# Mutating an antibody Fv against KhpA

The target is the RNA-binding protein KhpA.

Target sequence: MKSLVEHIAKALVDEPDEVLVTEQQEGDTLSITLYVHPSDVGKVIGKQGRTAKAMRSLVYAAAVPEHKRVRLDIVD

Starting Fv, numbered sequentially along each chain: VH: QVQLQESGPGLVKPSQTLSLTCSFSGFSLDDDGVGVGWIRQPSGKGLEWLAHIDDKGDPNYNPSLKSRLTISKDTSKNQVSLKITSVTAADTAVYFCARLIKTKKYFDSWGQGTLVTVSS VL: DIQMTQSTSSLSASVGDRVTITCRASQSIGFLLNWYQQKPGKAVKLLIYWANRLQSGVPSRFSGSGSGTDYTLTISSLQQEDFATYFCQQSYNLPYTFGQGTKLEIK

Predicted complex (target, then binder):
Amino acid sequence: MKSLVEHIAKALVDEPDEVLVTEQQEGDTLSITLYVHPSDVGKVIGKQGRTAKAMRSLVYAAAVPEHKRVRLDIVD
Amino acid sequence: QVQLQESGPGLVKPSQTLSLTCSFSGFSLDDDGVGVGWIRQPSGKGLEWLAHIDDKGDPNYNPSLKSRLTISKDTSKNQVSLKITSVTAADTAVYFCARLIKTKKYFDSWGQGTLVTVSS
Amino acid sequence: DIQMTQSTSSLSASVGDRVTITCRASQSIGFLLNWYQQKPGKAVKLLIYWANRLQSGVPSRFSGSGSGTDYTLTISSLQQEDFATYFCQQSYNLPYTFGQGTKLEIK
Repeated sequence: MKSLVEHIAKALVDEPDEVLVTEQQEGDTLSITLYVHPSDVGKVIGKQGRTAKAMRSLVYAAAVPEHKRVRLDIVD
Repeated sequence: QVQLQESGPGLVKPSQTLSLTCSFSGFSLDDDGVGVGWIRQPSGKGLEWLAHIDDKGDPNYNPSLKSRLTISKDTSKNQVSLKITSVTAADTAVYFCARLIKTKKYFDSWGQGTLVTVSS
Repeated sequence: DIQMTQSTSSLSASVGDRVTITCRASQSIGFLLNWYQQKPGKAVKLLIYWANRLQSGVPSRFSGSGSGTDYTLTISSLQQEDFATYFCQQSYNLPYTFGQGTKLEIK
């Protein structure tokens, strides 16, 4: 899951070496955090948040087998 | 101005429960992406993260102490409490509470600490 | 658990010196490494976050570098008030873990 988000983010940004993804179980929630260069935040969010929504959909689909709550945060 | 202050018993006998309270001001646990954590330091030693609780009330515990720890919050009082059961001399330390910025994963404001001694 | 190692437990230096403190992680932590300053009887102070970002209100003589497993904190011109113990901390995975500390003594 972490590597999927990382791969997608690196494909979207101008500074792929500044991409970092963390994956951490926090209580009942699997917390995925995407770090990008500040100039690339708009590229990972997308127009009206469409790109971020697509990434969240992929993350949620990967979490279905475990009944786990997942959260994707994009941090600059 | 963010401030945190620890209060605790000072002295606890072995096998008893240690109770600590963190009182804070300048922020609320209703604030998005904020938490309060507990870190301890035995005399002359390093820092050990114990637990934190976030704005959603989700607790996280250090697995090395997990069965002995209970963290809770009272958002209306701006307080976070930690209980440690079955204490031993190894639990003698200065106990700090600190504000966690959850999305950035750092502790940006700390209390001055309170010494707890476990002595038979 | 990710073990953080500060191989030097104590350093002595003079006011005006350039000081470097090192920290090594047992696995890659990306850049999720924080530096804290502790003085006896005082609240711990965040200096650097995400390896190289200077916290607000921290003097510019402090800087951080590194990625992956190896990190450094540098004080470019040591001041009297910099006498303290310095801890690194990883925030890549829970449990959050700290180095054992490097005590900086000013001659």

None of these binders was made or tested, so every structure and every effect on binding is a prediction.

## 1. Light-chain Leu32Val and Asn93Asp

What happens when light-chain Leu32Val and Asn93Asp are made together?

The pair is predicted to diminish binding greatly. In the parent, here the starting design, Leu32 rests against target Leu20 and Tyr35, while Asn93 grazes target Glu23 and Gln24. The mutant cannot be placed reliably on the target. Valine may be too short, or aspartate may repel Glu23, but this step cannot separate the two.

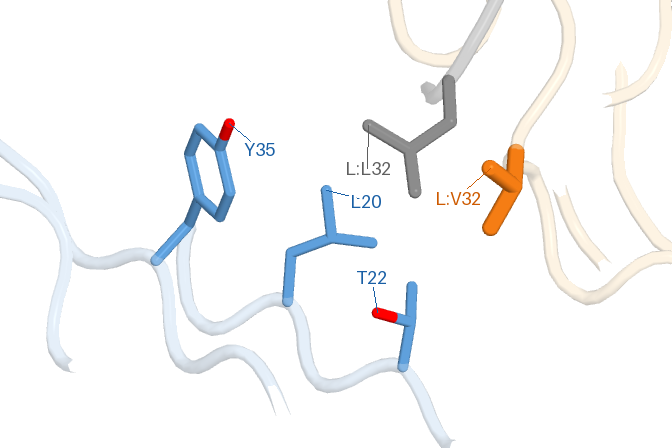
Light-chain Leu32Val, with the old side chain in gray, the new one in orange, and target Leu20, Thr22 and Tyr35 in blue. The close-ups each come from a single predicted structure, whose polar contacts are dashed; the discussion ignores those that don't recur across predictions.

## 2. Heavy-chain Asn60His and light-chain Trp50Lys

How does heavy-chain Asn60His fare alongside light-chain Trp50Lys?

This variant scores far below the parent. Asn60 originally lies against target Glu26, and Trp50 covers target Tyr35, Val75 and Asp76. The new contacts are too uncertain to describe. Losing a broad aromatic surface could explain the drop, as could crowding at position 60.

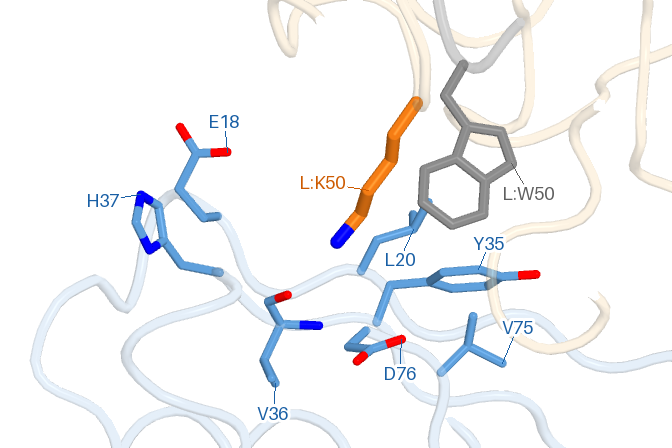
Light-chain Trp50Lys near target Leu20, Tyr35, Val75 and Asp76.

## 3. Heavy-chain Lys56Phe

Does heavy-chain Lys56Phe alter predicted binding?

The mutant scores about level with the parent, which is retained. Phenylalanine replaces a positive charge close to target Arg71 with a ring that lies against it. Heavy-chain Asp32 also gains a salt bridge to Arg71, and heavy-chain Thr103 meets target Asp73. These contacts look helpful and do not explain the lack of a gain.

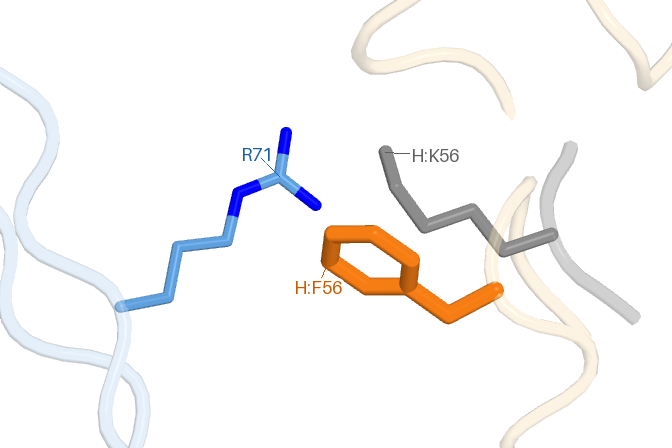
Heavy-chain Lys56Phe beside target Arg71.

## 4. Heavy-chain Lys105Tyr

What is the effect of heavy-chain Lys105Tyr?

The mutant is expected to be a much weaker binder. Lys105 donates a hydrogen bond to target Thr22 in the parent, whereas tyrosine yields no dependable model of the complex. A rigid, neutral ring may be a poor substitute for a flexible chain with a charged tip.

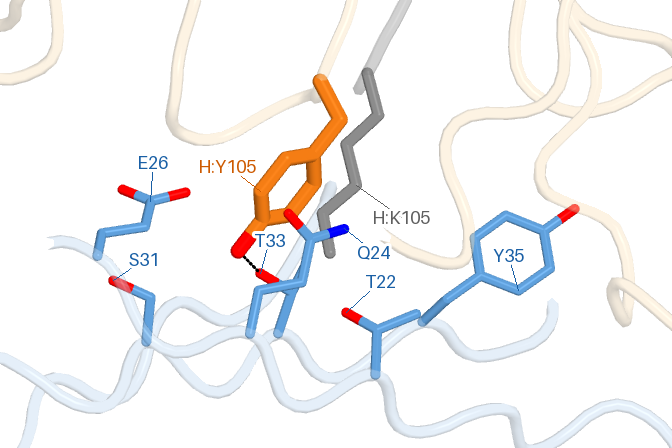
Heavy-chain Lys105Tyr among target Thr22, Gln24, Glu26, Thr33 and Tyr35.

## 5. Heavy-chain Lys105His

How does the smaller ring of heavy-chain Lys105His compare with lysine?

It scores below the parent, though the loss is smaller than with tyrosine. Again the binding geometry is uncertain, so nothing shows whether the hydrogen bond to target Thr22 survives. Histidine is shorter than lysine and mostly uncharged at neutral pH, which suggests that reach or charge matters here.

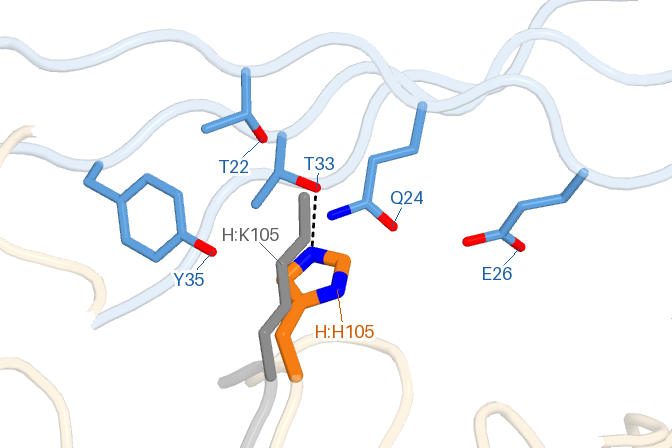
Heavy-chain Lys105His with target Thr22, Gln24, Glu26, Thr33 and Tyr35.

## 6. Heavy-chain Thr103Asn

What follows from heavy-chain Thr103Asn?

Predicted binding is essentially unchanged, and the parent stays. Threonine only brushes target Thr33, Tyr35 and Val75. Asparagine sits against target Asp73 and Val75 and hydrogen-bonds to Tyr35 through its backbone. The closer contact brings no evident benefit.

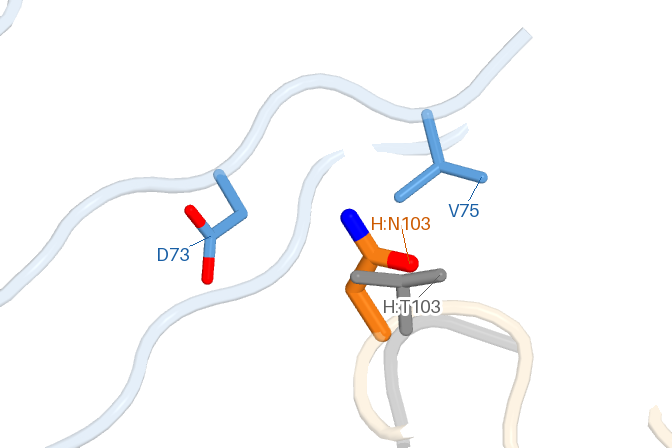
Heavy-chain Thr103Asn next to target Asp73 and Val75.

## 7. Heavy-chain Lys102Arg

Does it matter when heavy-chain Lys102Arg exchanges one positive residue for another?

The mutation is predicted to boost binding, and this variant becomes the parent. Lysine forms a salt bridge with target Glu26, whereas arginine pairs with target Asp73; both lie near the positive target Arg71.

Heavy-chain Lys105 now pairs with Glu26, and heavy-chain Thr103 rests on Asp73. Target Gln24 gains a hydrogen bond from the backbone of light-chain Ser91 but loses its packing with light-chain Leu94. Arginine's long reach and broad charged end may help by letting the loop engage both target acids.

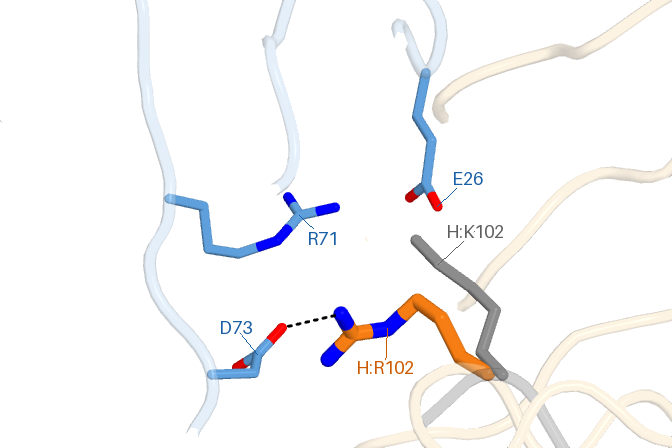
Heavy-chain Lys102Arg with target Glu26, Arg71 and Asp73.

## 8. Light-chain Asn93Ile

What does light-chain Asn93Ile do?

It makes no clear difference to predicted binding and is not kept. Both side chains only skim target Gln24. The backbone hydrogen bonds from light-chain Ser91 and Tyr92 to Gln24 give way to a backbone bond and packing from light-chain Leu94, an exchange that may roughly balance.

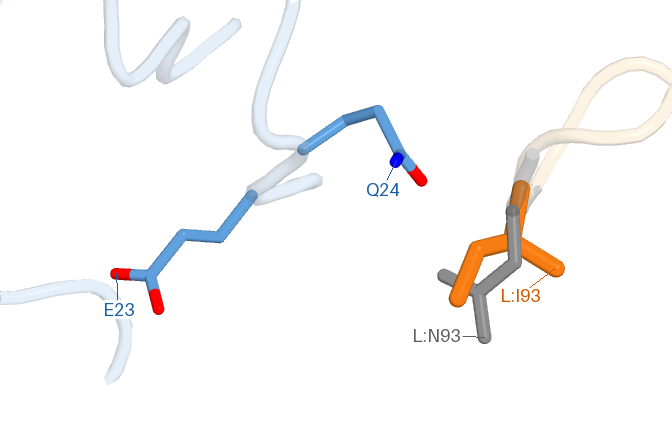
Light-chain Asn93Ile beside target Glu23 and Gln24.

## 9. Light-chain Leu94Ser

How does the complex respond to light-chain Leu94Ser?

The mutation is predicted to destabilize it. Leucine lightly touches target Gln24 and Gln25, and serine just reaches Gln24. Larger changes occur in the heavy chain: Asn60 loses its contacts with target Glu26 and Gly27, and Lys105 trades its Glu26 salt bridge for a hydrogen bond to target Thr22. Leucine's bulk may help position the neighboring loops.

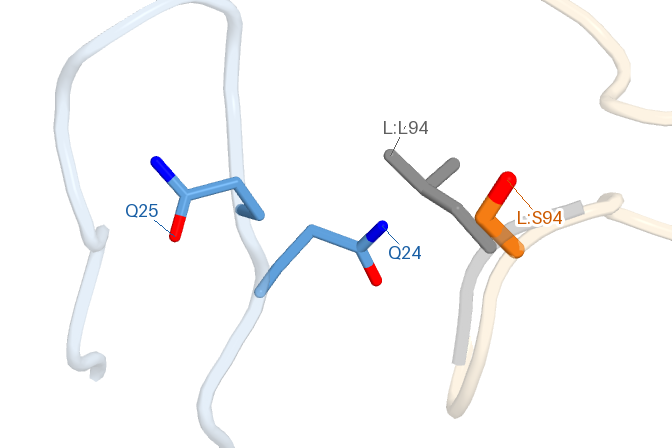
Light-chain Leu94Ser near target Gln24 and Gln25.

## 10. Heavy-chain Lys105Ser

What comes of shortening a side chain with heavy-chain Lys105Ser?

This step is predicted to diminish binding sharply. The parent's lysine lies along target Gln24 and pairs with Glu26, while serine makes only a glancing contact with target Tyr35. Backbone hydrogen bonds from heavy-chain Thr103 and light-chain Ser91 also vanish, and gains elsewhere, such as a bond from light-chain Arg53 to the backbone of target Asp76, do not compensate. Together with the two rings, serine points to a need for a long, flexible, positive residue.

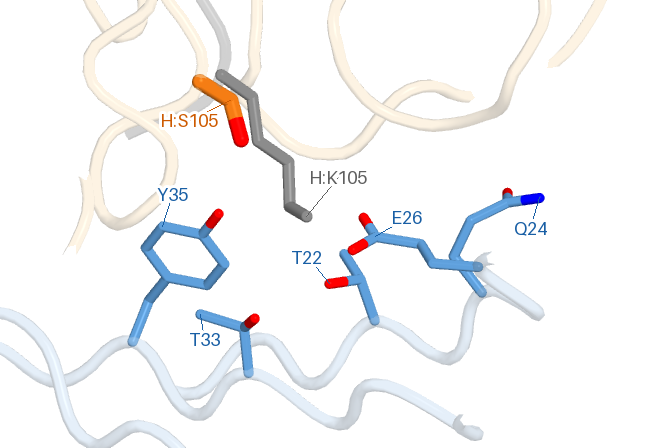
Heavy-chain Lys105Ser among target Thr22, Gln24, Glu26 and Tyr35.

## 11. Heavy-chain Asn60Ser

Where does heavy-chain Asn60Ser rank against the parent?

It scores above the parent and is carried forward. Asparagine presses on target Glu26 and hydrogen-bonds to the backbone of target Gly27, whereas serine hardly reaches either. Instead, heavy-chain Pro59 settles against Gly27 with a hydrogen bond between their backbones, and heavy-chain Asp58 forms a salt bridge with target Arg69. The smaller residue probably lets this stretch approach more closely, outweighing the lost bridge between heavy-chain Lys105 and Glu26.

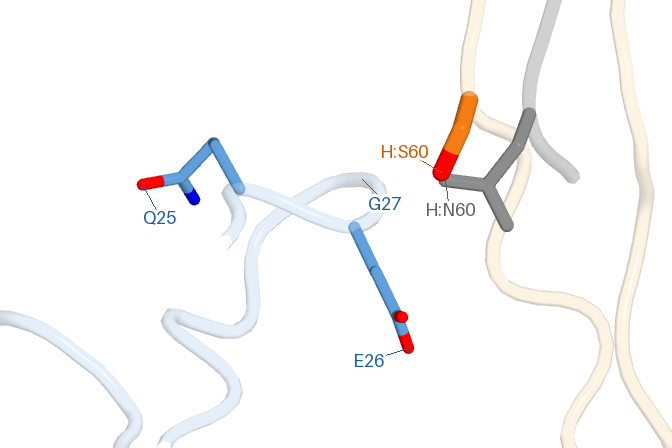
Heavy-chain Asn60Ser beside target Gln25, Glu26 and Gly27.

## 12. Heavy-chain Thr103Ile and light-chain Leu32Glu

What results from combining heavy-chain Thr103Ile with light-chain Leu32Glu?

The double mutant is expected to be a far weaker binder. In the parent, Thr103 contacts target Tyr35, Asp73 and Val75, and Leu32 nestles against target Leu20 and Tyr35. No trustworthy arrangement emerges for the mutant. Placing a charge on that hydrophobic patch is a plausible cause, but neither mutation is examined alone.

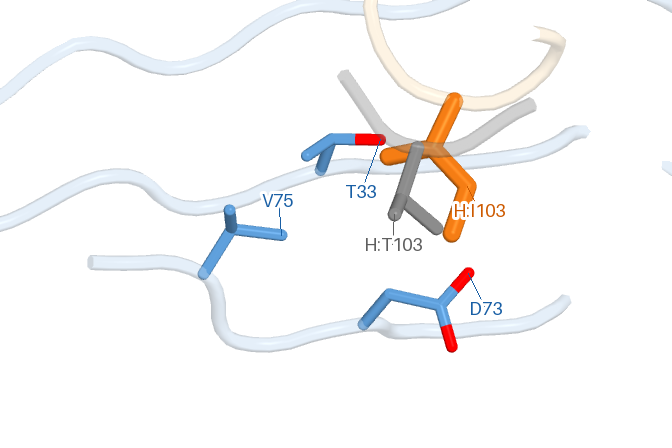
Heavy-chain Thr103Ile with target Thr33, Asp73 and Val75.

## 13. Light-chain Tyr92Trp

How does the larger aromatic of light-chain Tyr92Trp perform?

It is predicted to destabilize the complex severely. Like tyrosine, tryptophan lies on target Leu20 and Thr22 and keeps a backbone hydrogen bond to target Gln24. However, the hydrogen bond to target Lys2 disappears, as does the packing of heavy-chain Pro59 against target Gly27. Tyrosine's hydroxyl, which can accept a bond from lysine, is probably important.

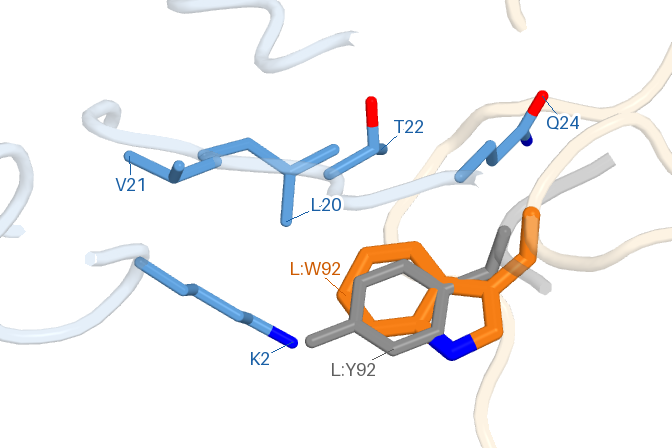
Light-chain Tyr92Trp near target Lys2, Leu20, Thr22 and Gln24.

## 14. Light-chain Tyr92Leu

What about an aliphatic residue, as in light-chain Tyr92Leu?

This variant scores below the parent. Leucine keeps the backbone bond to target Gln24 but gives up target Lys2, Leu20 and Thr22, and heavy-chain Pro59 again loses its packing. Both replacements lack the hydroxyl, which supports a role for it. The contacts do not explain why leucine costs less than tryptophan.

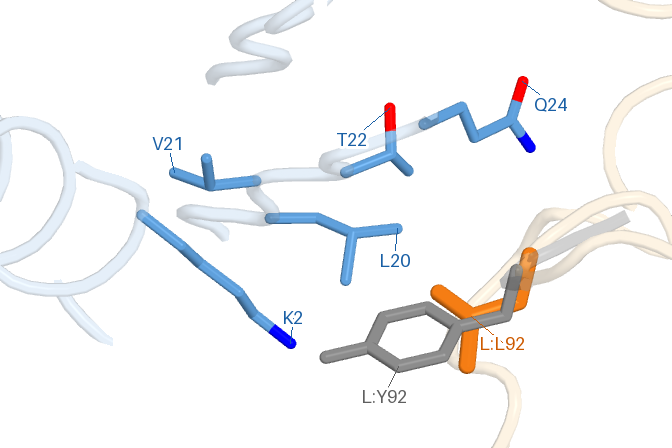
Light-chain Tyr92Leu with target Lys2, Leu20, Thr22 and Gln24.

## 15. Heavy-chain Lys56Phe and Pro59Lys

What happens when heavy-chain Lys56Phe is paired with heavy-chain Pro59Lys?

Together they are predicted to stabilize the complex, and both enter the parent. Phe56 lies against target Arg71, which Lys56 only grazes. Lys59 preserves the backbone hydrogen bond with target Gly27 but loses proline's packing there. Lys56Phe alone is neutral in step 3, but that parent differs, so the gain could come from either mutation or from both.

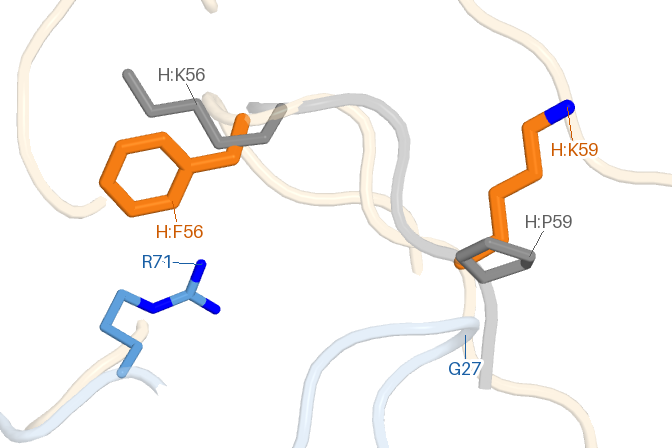
Heavy-chain Pro59Lys and Lys56Phe with target Gly27 and Arg71.

## 16. Heavy-chain Ser60Tyr

Which way does heavy-chain Ser60Tyr move the prediction?

The mutant scores far below the parent. Where serine scarcely meets the target, tyrosine leans on target Glu26 and hydrogen-bonds to target Arg71. Yet heavy-chain Asp58, Lys59 and Lys105 lose their respective contacts with target Thr29, Gly27 and Thr22. As step 11 suggests, bulk here seems to hold the neighboring backbone away from the target.

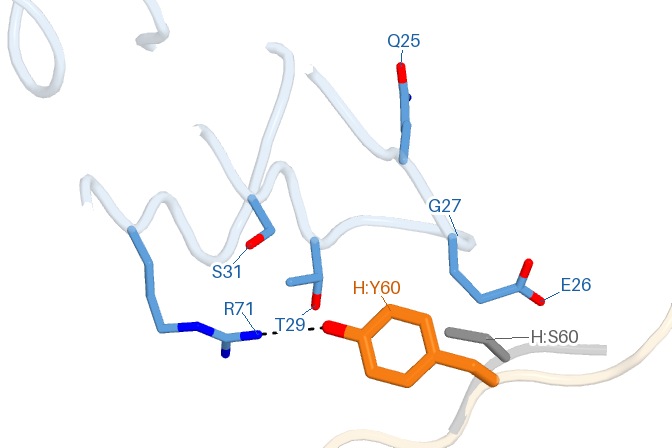
Heavy-chain Ser60Tyr among target Glu26, Gly27, Thr29 and Arg71.

## 17. Light-chain Leu94Asn

How does light-chain Leu94Asn, a polar exchange of similar size, turn out?

The variant is expected to be a weaker binder. Leucine sits snugly against target Gln24 in this parent, while asparagine only skims target Gln24, Gln25 and Glu26. Light-chain Tyr96 loses its hydrogen bond to Gln24, although heavy-chain His52 gains one to Glu26. Since serine is also unfavorable, this position appears to prefer a hydrophobic side chain.

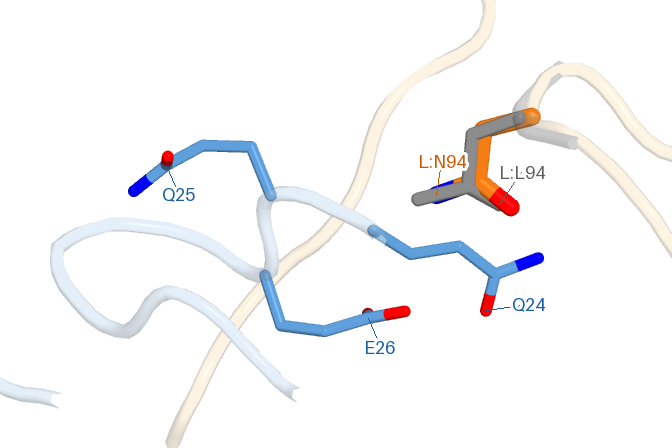
Light-chain Leu94Asn beside target Gln24, Gln25 and Glu26.

## 18. Heavy-chain Thr103Val

What changes when heavy-chain Thr103Val swaps a hydroxyl for a methyl group?

Predicted binding holds about steady, and the parent is kept. Valine reproduces threonine's packing against target Asp73 and Val75 and its backbone hydrogen bond to target Tyr35. The two residues have nearly the same shape, so the hydroxyl seems dispensable.

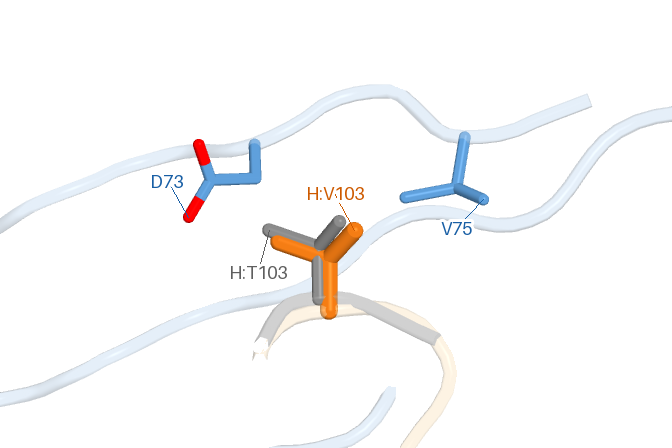
Heavy-chain Thr103Val next to target Asp73 and Val75.

## The resulting design and what KhpA favors

The best design comes from step 15 and carries heavy-chain Lys56Phe, Pro59Lys, Asn60Ser and Lys102Arg, with the light chain unchanged. It is expected to be a much stronger binder than the starting Fv, and its interface is modelled with confidence.

Final sequence: VH: QVQLQESGPGLVKPSQTLSLTCSFSGFSLDDDGVGVGWIRQPSGKGLEWLAHIDDFGDKSYNPSLKSRLTISKDTSKNQVSLKITSVTAADTAVYFCARLIRTKKYFDSWGQGTLVTVSS VL: DIQMTQSTSSLSASVGDRVTITCRASQSIGFLLNWYQQKPGKAVKLLIYWANRLQSGVPSRFSGSGSGTDYTLTISSLQQEDFATYFCQQSYNLPYTFGQGTKLEIK

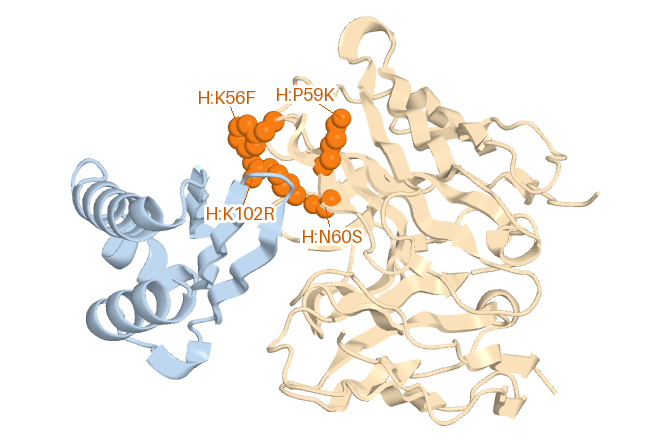
The whole final complex, with the target in pale blue, the binder in pale orange and the side chains that differ from the start as orange spheres.

The predictions favor a binder that covers the target's strands with both hydrophobic and polar contacts. On the light chain, this means hydrophobic Phe31 and Leu32 against target Leu20 and Tyr35, and the broad ring of Trp50 over target Tyr35 and Val75. Light-chain position 92 favors tyrosine, which covers target Leu20 and Thr22 while bonding to target Lys2. Target Gln24 is held by light-chain Leu94, with hydrogen bonds from light-chain Ser91, Tyr92 and Tyr96.

On the heavy chain, the predictions favor arginine at 102 to pair with target Asp73, and lysine at 105 to reach target Thr22 and Gln24. A small residue at 60 appears to let heavy-chain Asp58 reach target Arg69 and the backbone at 59 bond to target Gly27. Heavy-chain Asp54, Asp58 and Phe56 surround target Arg71, although Phe56 shows a benefit only together with Lys59. Heavy-chain 103 tolerates asparagine or valine, and light-chain 93 tolerates isoleucine.

The predictions argue against a bulky ring at heavy-chain 60, rings or a short side chain at heavy-chain 105, polar residues at light-chain 94, and replacing light-chain Tyr92. Shortening or charging light-chain Leu32 and putting lysine in place of light-chain Trp50 also look risky, though that evidence comes only from paired mutations.